# Swapping residues in a minibinder against a RelE/ParE family toxin

The target was a bacterial RelE/ParE family toxin of a type II toxin-antitoxin system.

Target sequence: MKIMDGQTDVSSLADLGSVAVRLLCSGDFTALATQFGYALAYDRDPAVAIREELALSLSDLGASTLGPPPDQLPSVSYFEPNDTRLFALVEQYIPTDRTGHVLLELIVSSQGADKHVVLEQISAAA

Starting binder: MKKIVLKYGDEVFDYSKAKDVEILPRPGNRRELRVPLEEGDYIYYLVIKYEIEDGKPVPKKVIINIFDADAEDEELIEYRRLKADDVEFLLEE

The two are predicted to dock like this:
């Protein structure tokens, strides 16, 4: 997803994180993949890759389902200037039906004057 | 890179001879290693996300992608995700 320089503030990035979290929690993997892509898809269909990684992450936690989207906004962290084009990280811990959480991460990268948001990772977190 | 070895049950995956090793920074103590290894007609592409805990790499996500090196487009033959808790990761830089 390409974003404008006026959309890189904490509130704007947190809102994008909330959209991604709601799509994941509702199981709308096609919409999530269409809007954000998935960095770990490789040669697979991104929606299939997201679904499979969520299932594996839940299995790693001994969990079966994600809980509802949290009321708390996603956290936003900015990188210091670096050679990797990394600009910001958006993170949200999502509760499960067990004690563990699934972590959703978006990466914001720079390419020239443009910024791009991609779904970076879905993982098991304690 | 002097040593890149994964142990998973009875399997050993040794990438220490790989030439194109990339370690990407991530926020905080997180890192990502990406290393292809061509062997015969296949490319065994390791992606490992890990954290430095007490000076040691602790694996968090371990993926081995197998590509057909001779296909017109690199064709993914197998996507293999290893359970990180069962992986011993030996890294010497």
């Amino acid at each position: 997803m390409k974003i404008m320089d006026g959309q890189t503030d904490v509130s704007s990035l947190a809102d994008l994180g909330s959209v991604a979290v709601r799509l994941l929690c509702s199981g709308d993997f096609t919409a999530l993949a269409t809007q954000f892509g998935y960095a770990l898809a490789y040669d697979r269909d991104p929606a299939v890759a997201i679904r499979e990684e969520l299932a594996l992450s839940l299995s790693d936690l001994g969990a079966s389902t994600l809980g509802p989207p949290p009321d708390q906004l996603p956290s936003v962290s900015y990188f210091e200037p670096n050679d990797t084009r990394l600009f910001a990280l958006v993170e949200q811990y999502i509760p499960t039906d067990r004690t563990g959480h699934v972590l959703l991460e978006l990466i914001v990268s720079s390419q020239g004057a443009d910024k791009h948001v991609v779904l970076e990772q879905i993982s098991a977190a304690a | 890179m002097k040593k890149i070895v994964l142990k998973y049950g009875d399997e050993v995956f040794d990438y220490s001879k790989a030439k194109d090793v990339e370690i990407l920074p991530r926020p905080g103590n997180r890192r990502e290693l990406r290393v292809p290894l061509e062997e015969g007609d296949y490319i065994y592409y390791l992606v490992i996300k890990y954290e430095i805990e007490d000076g040691k790499p602790v694996p968090k996500k371990v993926i081995i992608n197998i590509f057909d090196a001779d296909a017109e487009d690199e064709e993914l033959i197998e996507y293999r995700r290893l359970k990180a808790d069962d992986v011993e990761f030996l890294l010497e830089e």

All structures and binding effects described here were computed, and none was measured.

## 1. R81I

The binder's R81, on strand 7, formed salt bridges with target E53 and D60 and lay against L56. Swapping it for isoleucine was predicted to impair binding. No reliable pose emerged, plausibly because a short hydrocarbon cannot pair with those helical acids.

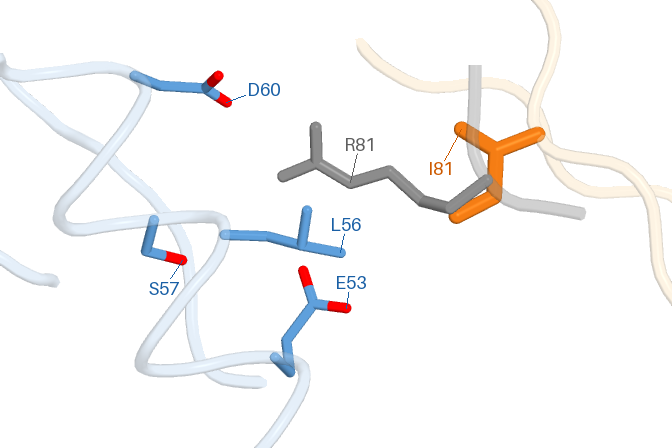
R81I beside target E53, L56 and D60, with the old side chain gray, the new one orange and target residues blue. Here and below, any dashes link polar atoms that lie close in one sampled model; only those that persist from model to model count as bonds in the text.

## 2. R81K

Lysine at binder position 81 kept the positive charge that had faced target E53 and D60. The variant was predicted to bind worse than the start and could not be placed with confidence. Charge alone apparently did not replace arginine's broad, hydrogen-bonding guanidinium group.

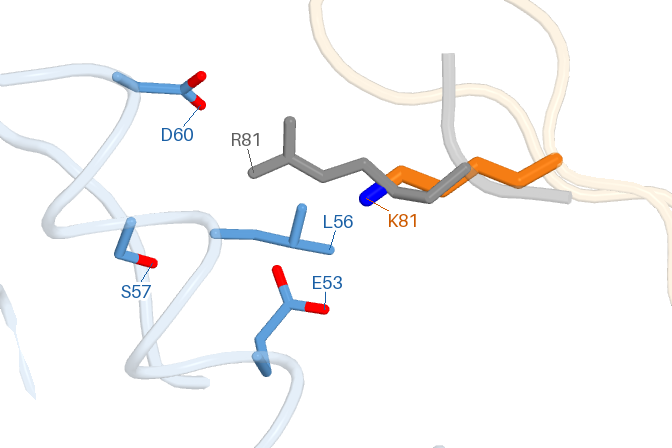
R81K near target E53, L56 and D60.

## 3. P27K

The binder's loop residue P27 rested on target F79 and L89. Lysine here was predicted to be neutral and was not kept. It only grazed target S75, S77, L89 and E91, suggesting that the proline's packing was dispensable.

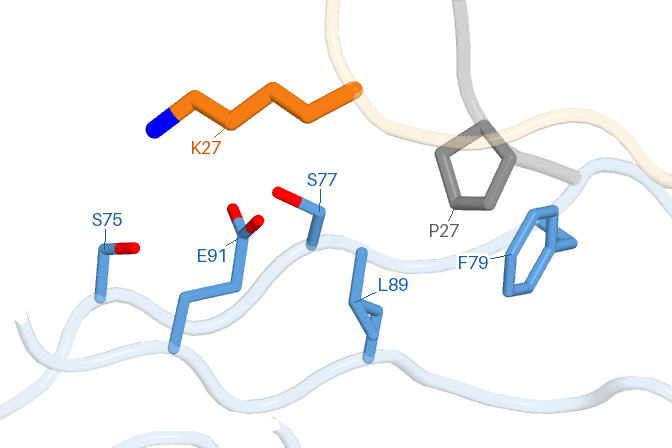
P27K with target S77, F79, L89 and E91.

## 4. R81S

Serine replaced binder R81, the partner of target E53, L56 and D60. This swap was predicted to be deleterious. The pose was uncertain, and a small hydroxyl group probably could not span the acids.

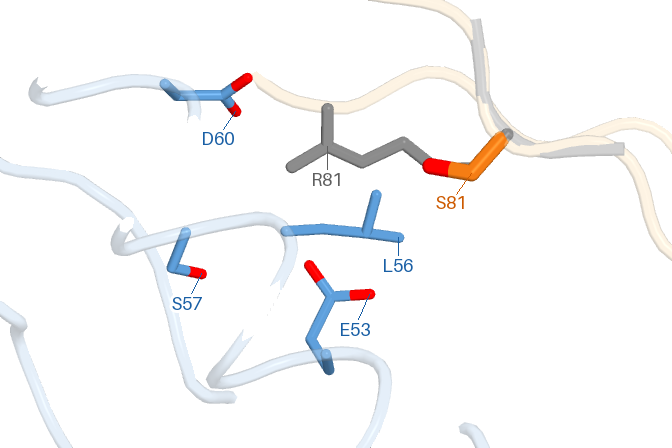
R81S overlaid on the earlier pose, near target E53, L56 and D60.

## 5. L76Q and R81A

Binder L76, a loop residue touching target D43, became glutamine, while the salt-bridging R81 became alanine. Together they were predicted to impair binding, and gave no dependable pose. Losing the arginine could have sufficed, so the glutamine's effect remained unknown.

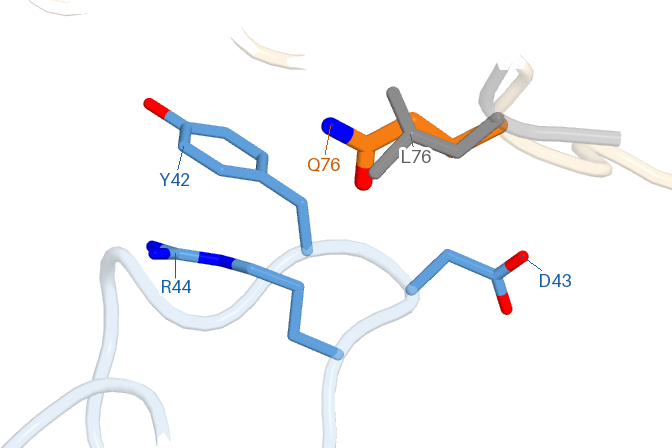
L76Q overlaid on the earlier pose, near target Y42, D43 and R44.

## 6. K61E and R81M

On strand 6, binder K61 paired with target E53, touched Q121 and hydrogen-bonded to the I122 backbone. It became glutamate, while methionine replaced binder R81, another partner of that acid. The variant was predicted to bind worse. Its placement was unresolved, but removing positive charges and adding a negative one near target E53 probably hurt.

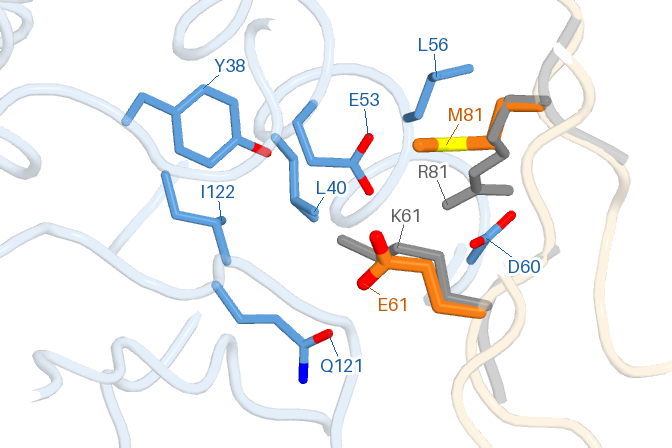
K61E and R81M overlaid on the earlier pose, with target E53, D60 and Q121.

## 7. K61S

Binder K61 alone was shortened to serine at its site by target E53, Q121 and I122. The swap was predicted to be deleterious. No convincing complex resulted, perhaps because serine offered neither the charge nor the bulk to engage this site.

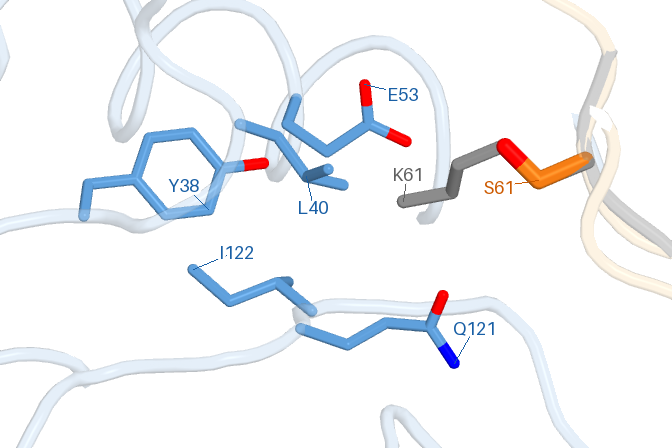
K61S overlaid on the earlier pose, near target E53, Q121 and I122.

## 8. R26P and N65Q

The binder's loop residue R26 formed a salt bridge with target E120, and its strand 6 residue N65 touched target Y42. Swapping them for proline and glutamine was predicted to impair binding. Proline may have distorted the loop, but the pose was unclear and neither swap was tested alone.

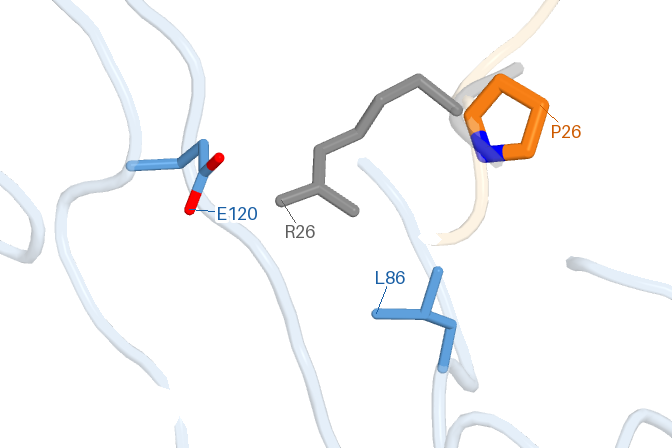
R26P overlaid on the earlier pose, with target L86 and E120.

## 9. I63T

Binder I63, on strand 6, had no persistent contact with the target. With threonine there, the design was predicted to bind worse and lacked a trustworthy pose. The contacts did not explain this result.

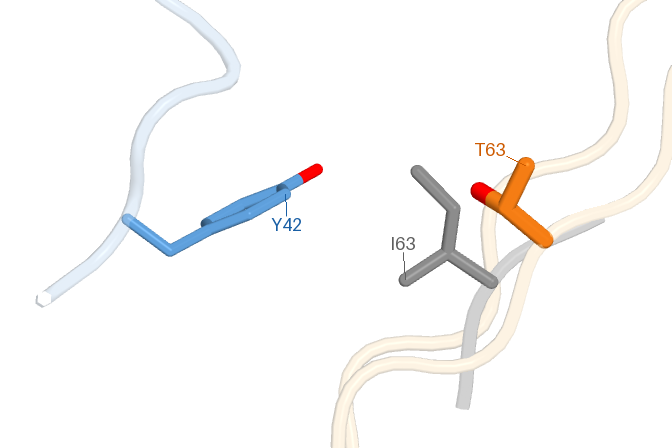
I63T near target Y42.

## 10. K61F

Still in the starting design, phenylalanine replaced binder K61, the partner of target E53, Q121 and the I122 backbone. This variant was predicted to bind far better and became the best design so far.

The ring packed against target L40, E53, Q121 and S123. Elsewhere, binder K49 gained a hydrogen bond to target Q121, binder R81 gained one to the target's L56 backbone, and binder L76 met target Y42. Filling this site with a broad, flat side chain seemingly outweighed the lysine's lost polar bonds.

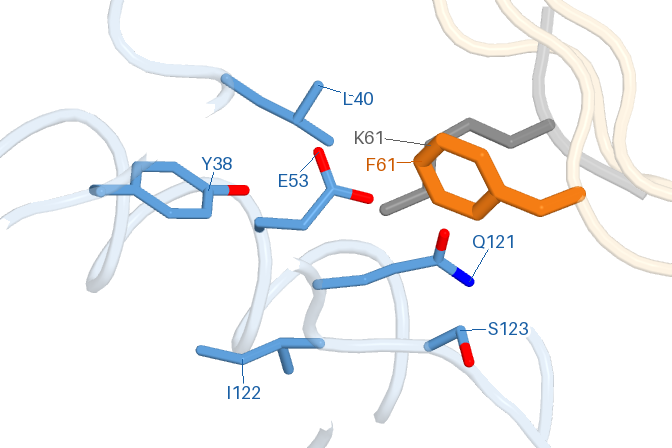
K61F among target L40, E53, Q121 and S123.

## 11. F61I and N65L

With K61F carried forward, the binder's ring by target L40, E53, Q121 and S123 became isoleucine. Binder N65, now hydrogen-bonded to target Y42, became leucine. The pair was predicted to impair binding severely.

Isoleucine retained target Q121 and S123 but missed L40 and E53, while leucine touched target Y42 without a hydrogen bond. Either loss could have contributed.

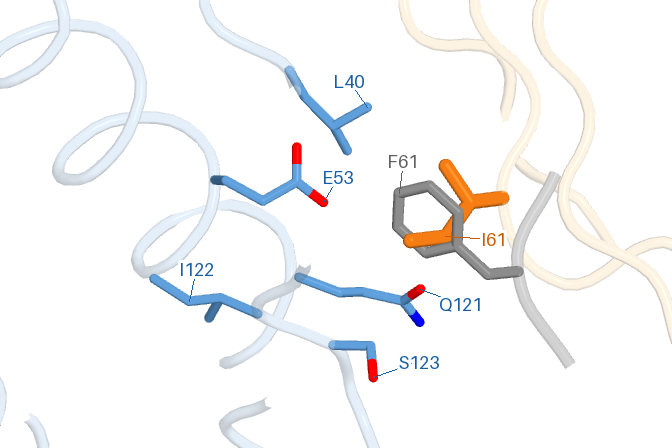
F61I with target L40, E53, Q121 and S123.

## 12. N65Y and R81S

Tyrosine replaced binder N65 beside target Y42, and serine replaced binder R81 beside target E53, L56 and D60. The combination was predicted to be strongly deleterious, with no well-defined pose. Serine had already hurt at this position, making it a likely contributor, though the tyrosine's part was not isolated.

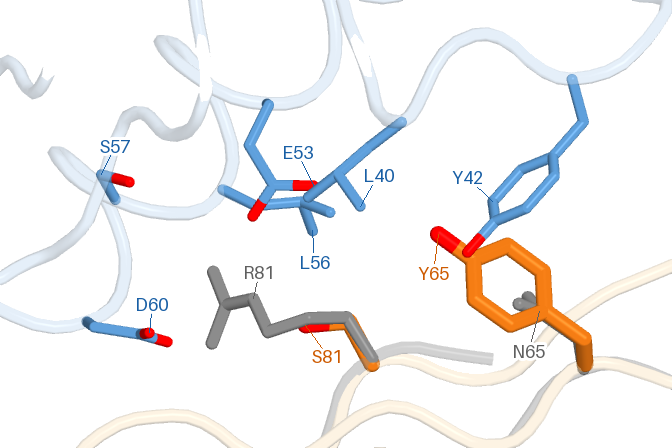
N65Y and R81S overlaid on the earlier pose, with target Y42, E53 and D60.

## 13. N65L

Leucine alone replaced binder N65, the hydrogen-bond partner of target Y42. The swap was predicted to be neutral and was not adopted. Leucine still lay against the tyrosine, so the hydrogen bond appeared optional. This pointed to F61I as the main cause of the loss in variant 11.

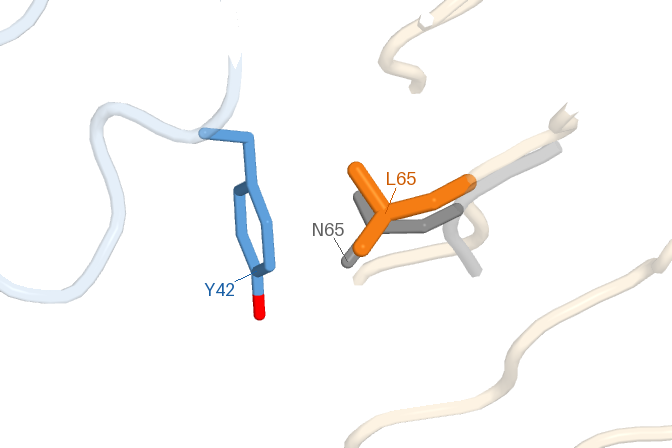
N65L against target Y42.

## 14. Y79R and K83N

Binder Y79, on strand 7, contacted target Y42, R44 and E53, hydrogen-bonding to the last, while the binder's loop residue K83 touched target D60. With arginine and asparagine in their places, the design was predicted to bind far worse. No firm pose was found. Trading an aromatic ring for a positive charge near target R44 may have hurt, but the swaps were not separated.

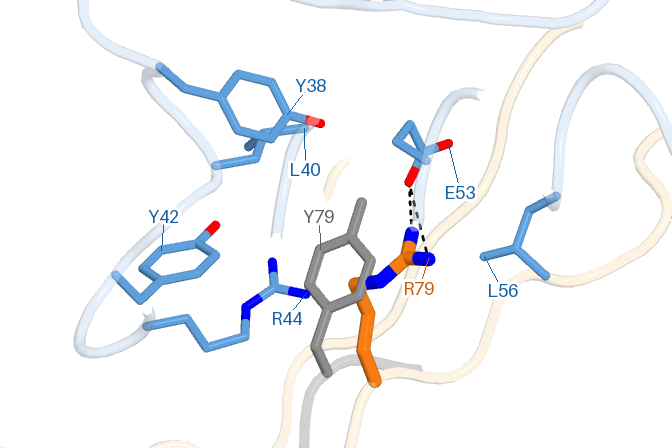
Y79R near target Y42, R44 and E53.

## 15. K49R and F61N

Binder K49, on strand 5, paired with target E120 and hydrogen-bonded to Q121. It became arginine, while binder F61, seated by target L40 and S123, became asparagine. These swaps were predicted to impair binding greatly.

Arginine kept the lysine's polar partners and added a hydrogen bond to the target's E120 backbone. Asparagine hydrogen-bonded to target E53 but lost the ring's packing, which seemed the likelier cause.

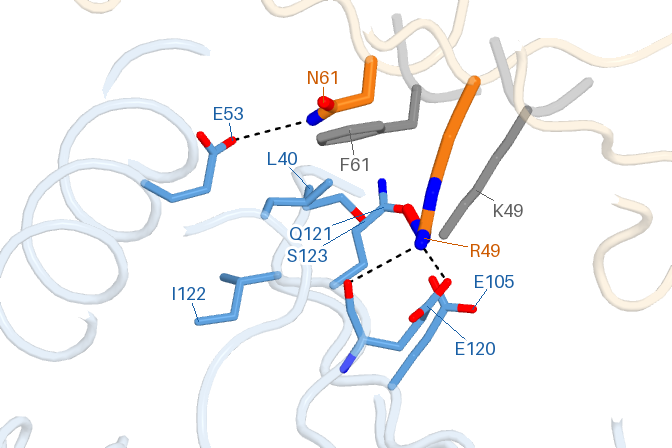
K49R and F61N with target L40, E53, E120 and Q121.

## 16. R81L

Leucine replaced binder R81, which bridged target E53 and D60 and hydrogen-bonded to the L56 backbone. The variant was predicted to bind much worse than the best design so far. Its pose was unreliable, and hydrophobic bulk again appeared a poor substitute for those polar bonds.

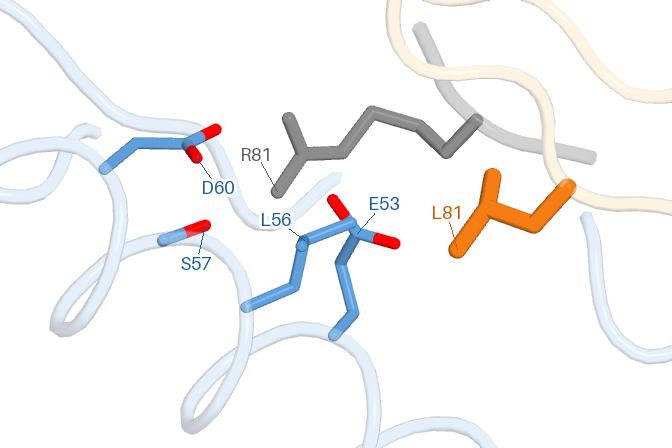
R81L near target E53, L56 and D60.

## 17. R81K

Lysine again replaced binder R81 opposite target E53, L56 and D60, this time with F61 in the binder. The swap was predicted to be strongly deleterious.

Lysine preserved the salt bridges but lost the packing and backbone hydrogen bond at target L56. Binder L76 and Y79 also lost touch with target Y42, as did binder K83 with target D60. Arginine's shape probably helped seat this whole edge of the binder.

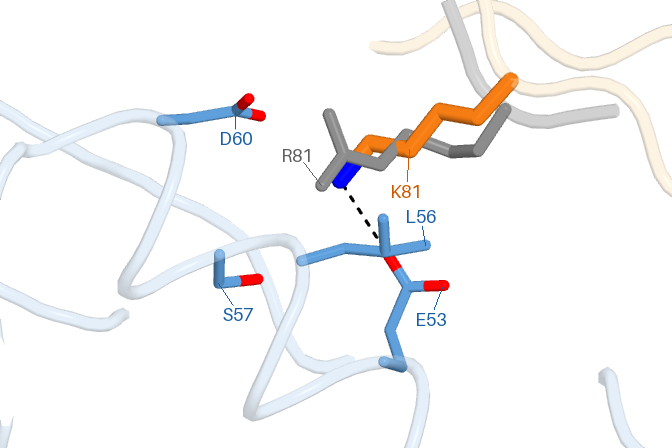
R81K with target E53, L56, S57 and D60.

## 18. K83R

The binder's K83 leaned on target D60 from a loop. Arginine there was predicted to leave binding about unchanged, so lysine stayed. The new side chain kept that contact and added a hydrogen bond to the same residue's backbone, which apparently contributed little.

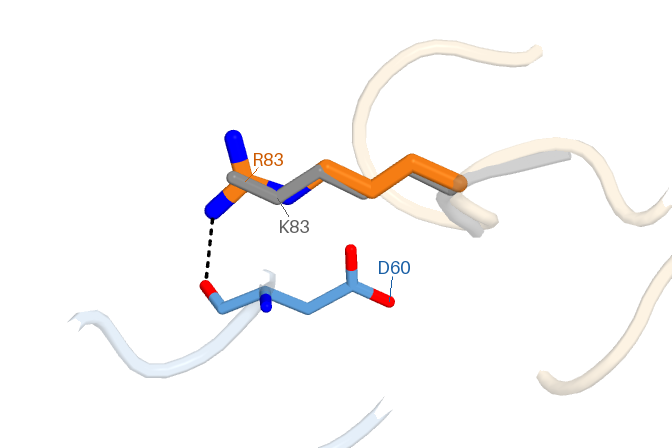
K83R beside target D60.

## 19. R26Y and R30K

In the best design so far, binder R26 formed salt bridges with target E105 and E120, and binder R30, on strand 4, paired with target E91. Swapping them for tyrosine and lysine was predicted to improve binding greatly, and both were kept.

Tyrosine settled against target F79, L89 and I107, while lysine only brushed target L89 and E91. Binder L24 also gained contact with target T84 and L86. Covering this largely hydrophobic patch probably outweighed the lost salt bridges, although neither swap was tested separately.

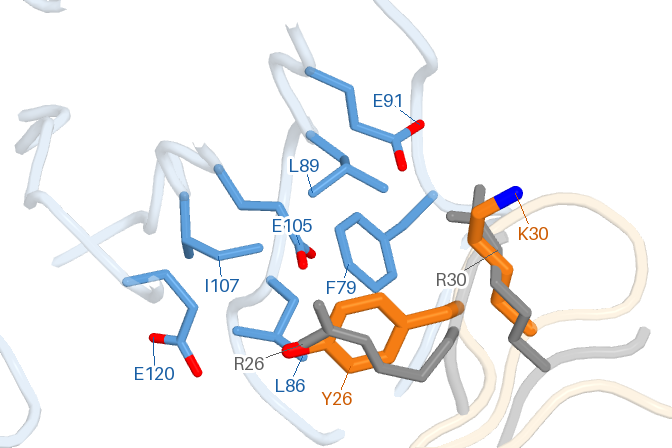
R26Y and R30K with target F79, L89, E91 and I107.

## What this target wants from a binder

The best design overall carried R26Y, R30K and K61F, and was predicted to bind far better than the start.

Final binder: MKKIVLKYGDEVFDYSKAKDVEILPYPGNKRELRVPLEEGDYIYYLVIKYEIEDGKPVPKFVIINIFDADAEDEELIEYRRLKADDVEFLLEE

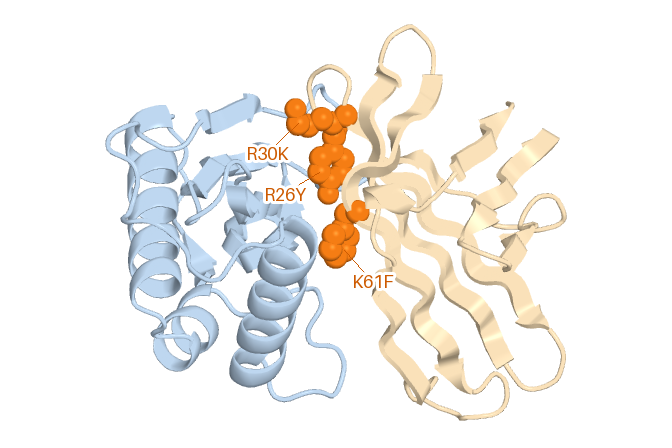
The final complex, with the target pale blue, the binder pale orange and the side chains changed by R26Y, R30K and K61F as orange spheres.

The predictions favored arginine at binder position 81, facing target E53, L56 and D60, and phenylalanine at binder position 61, against target L40, E53, Q121 and S123. They also favored binder Y26 over target F79, L89 and I107, at least alongside binder K30. Binder Y79 by target Y42 and R44, and binder K49 by target E105, E120 and Q121, supported the modelled interface, though their individual importance was not established.

Binder positions 27, 65 and 83 each tolerated a swap without predicted gain. The changes to avoid were replacing binder R81, even with lysine, putting smaller or polar side chains at position 61, and I63T. Overall, the predictions favored aromatic packing on the target's nonpolar patches, even at the cost of salt bridges, while keeping arginine against its acidic helix.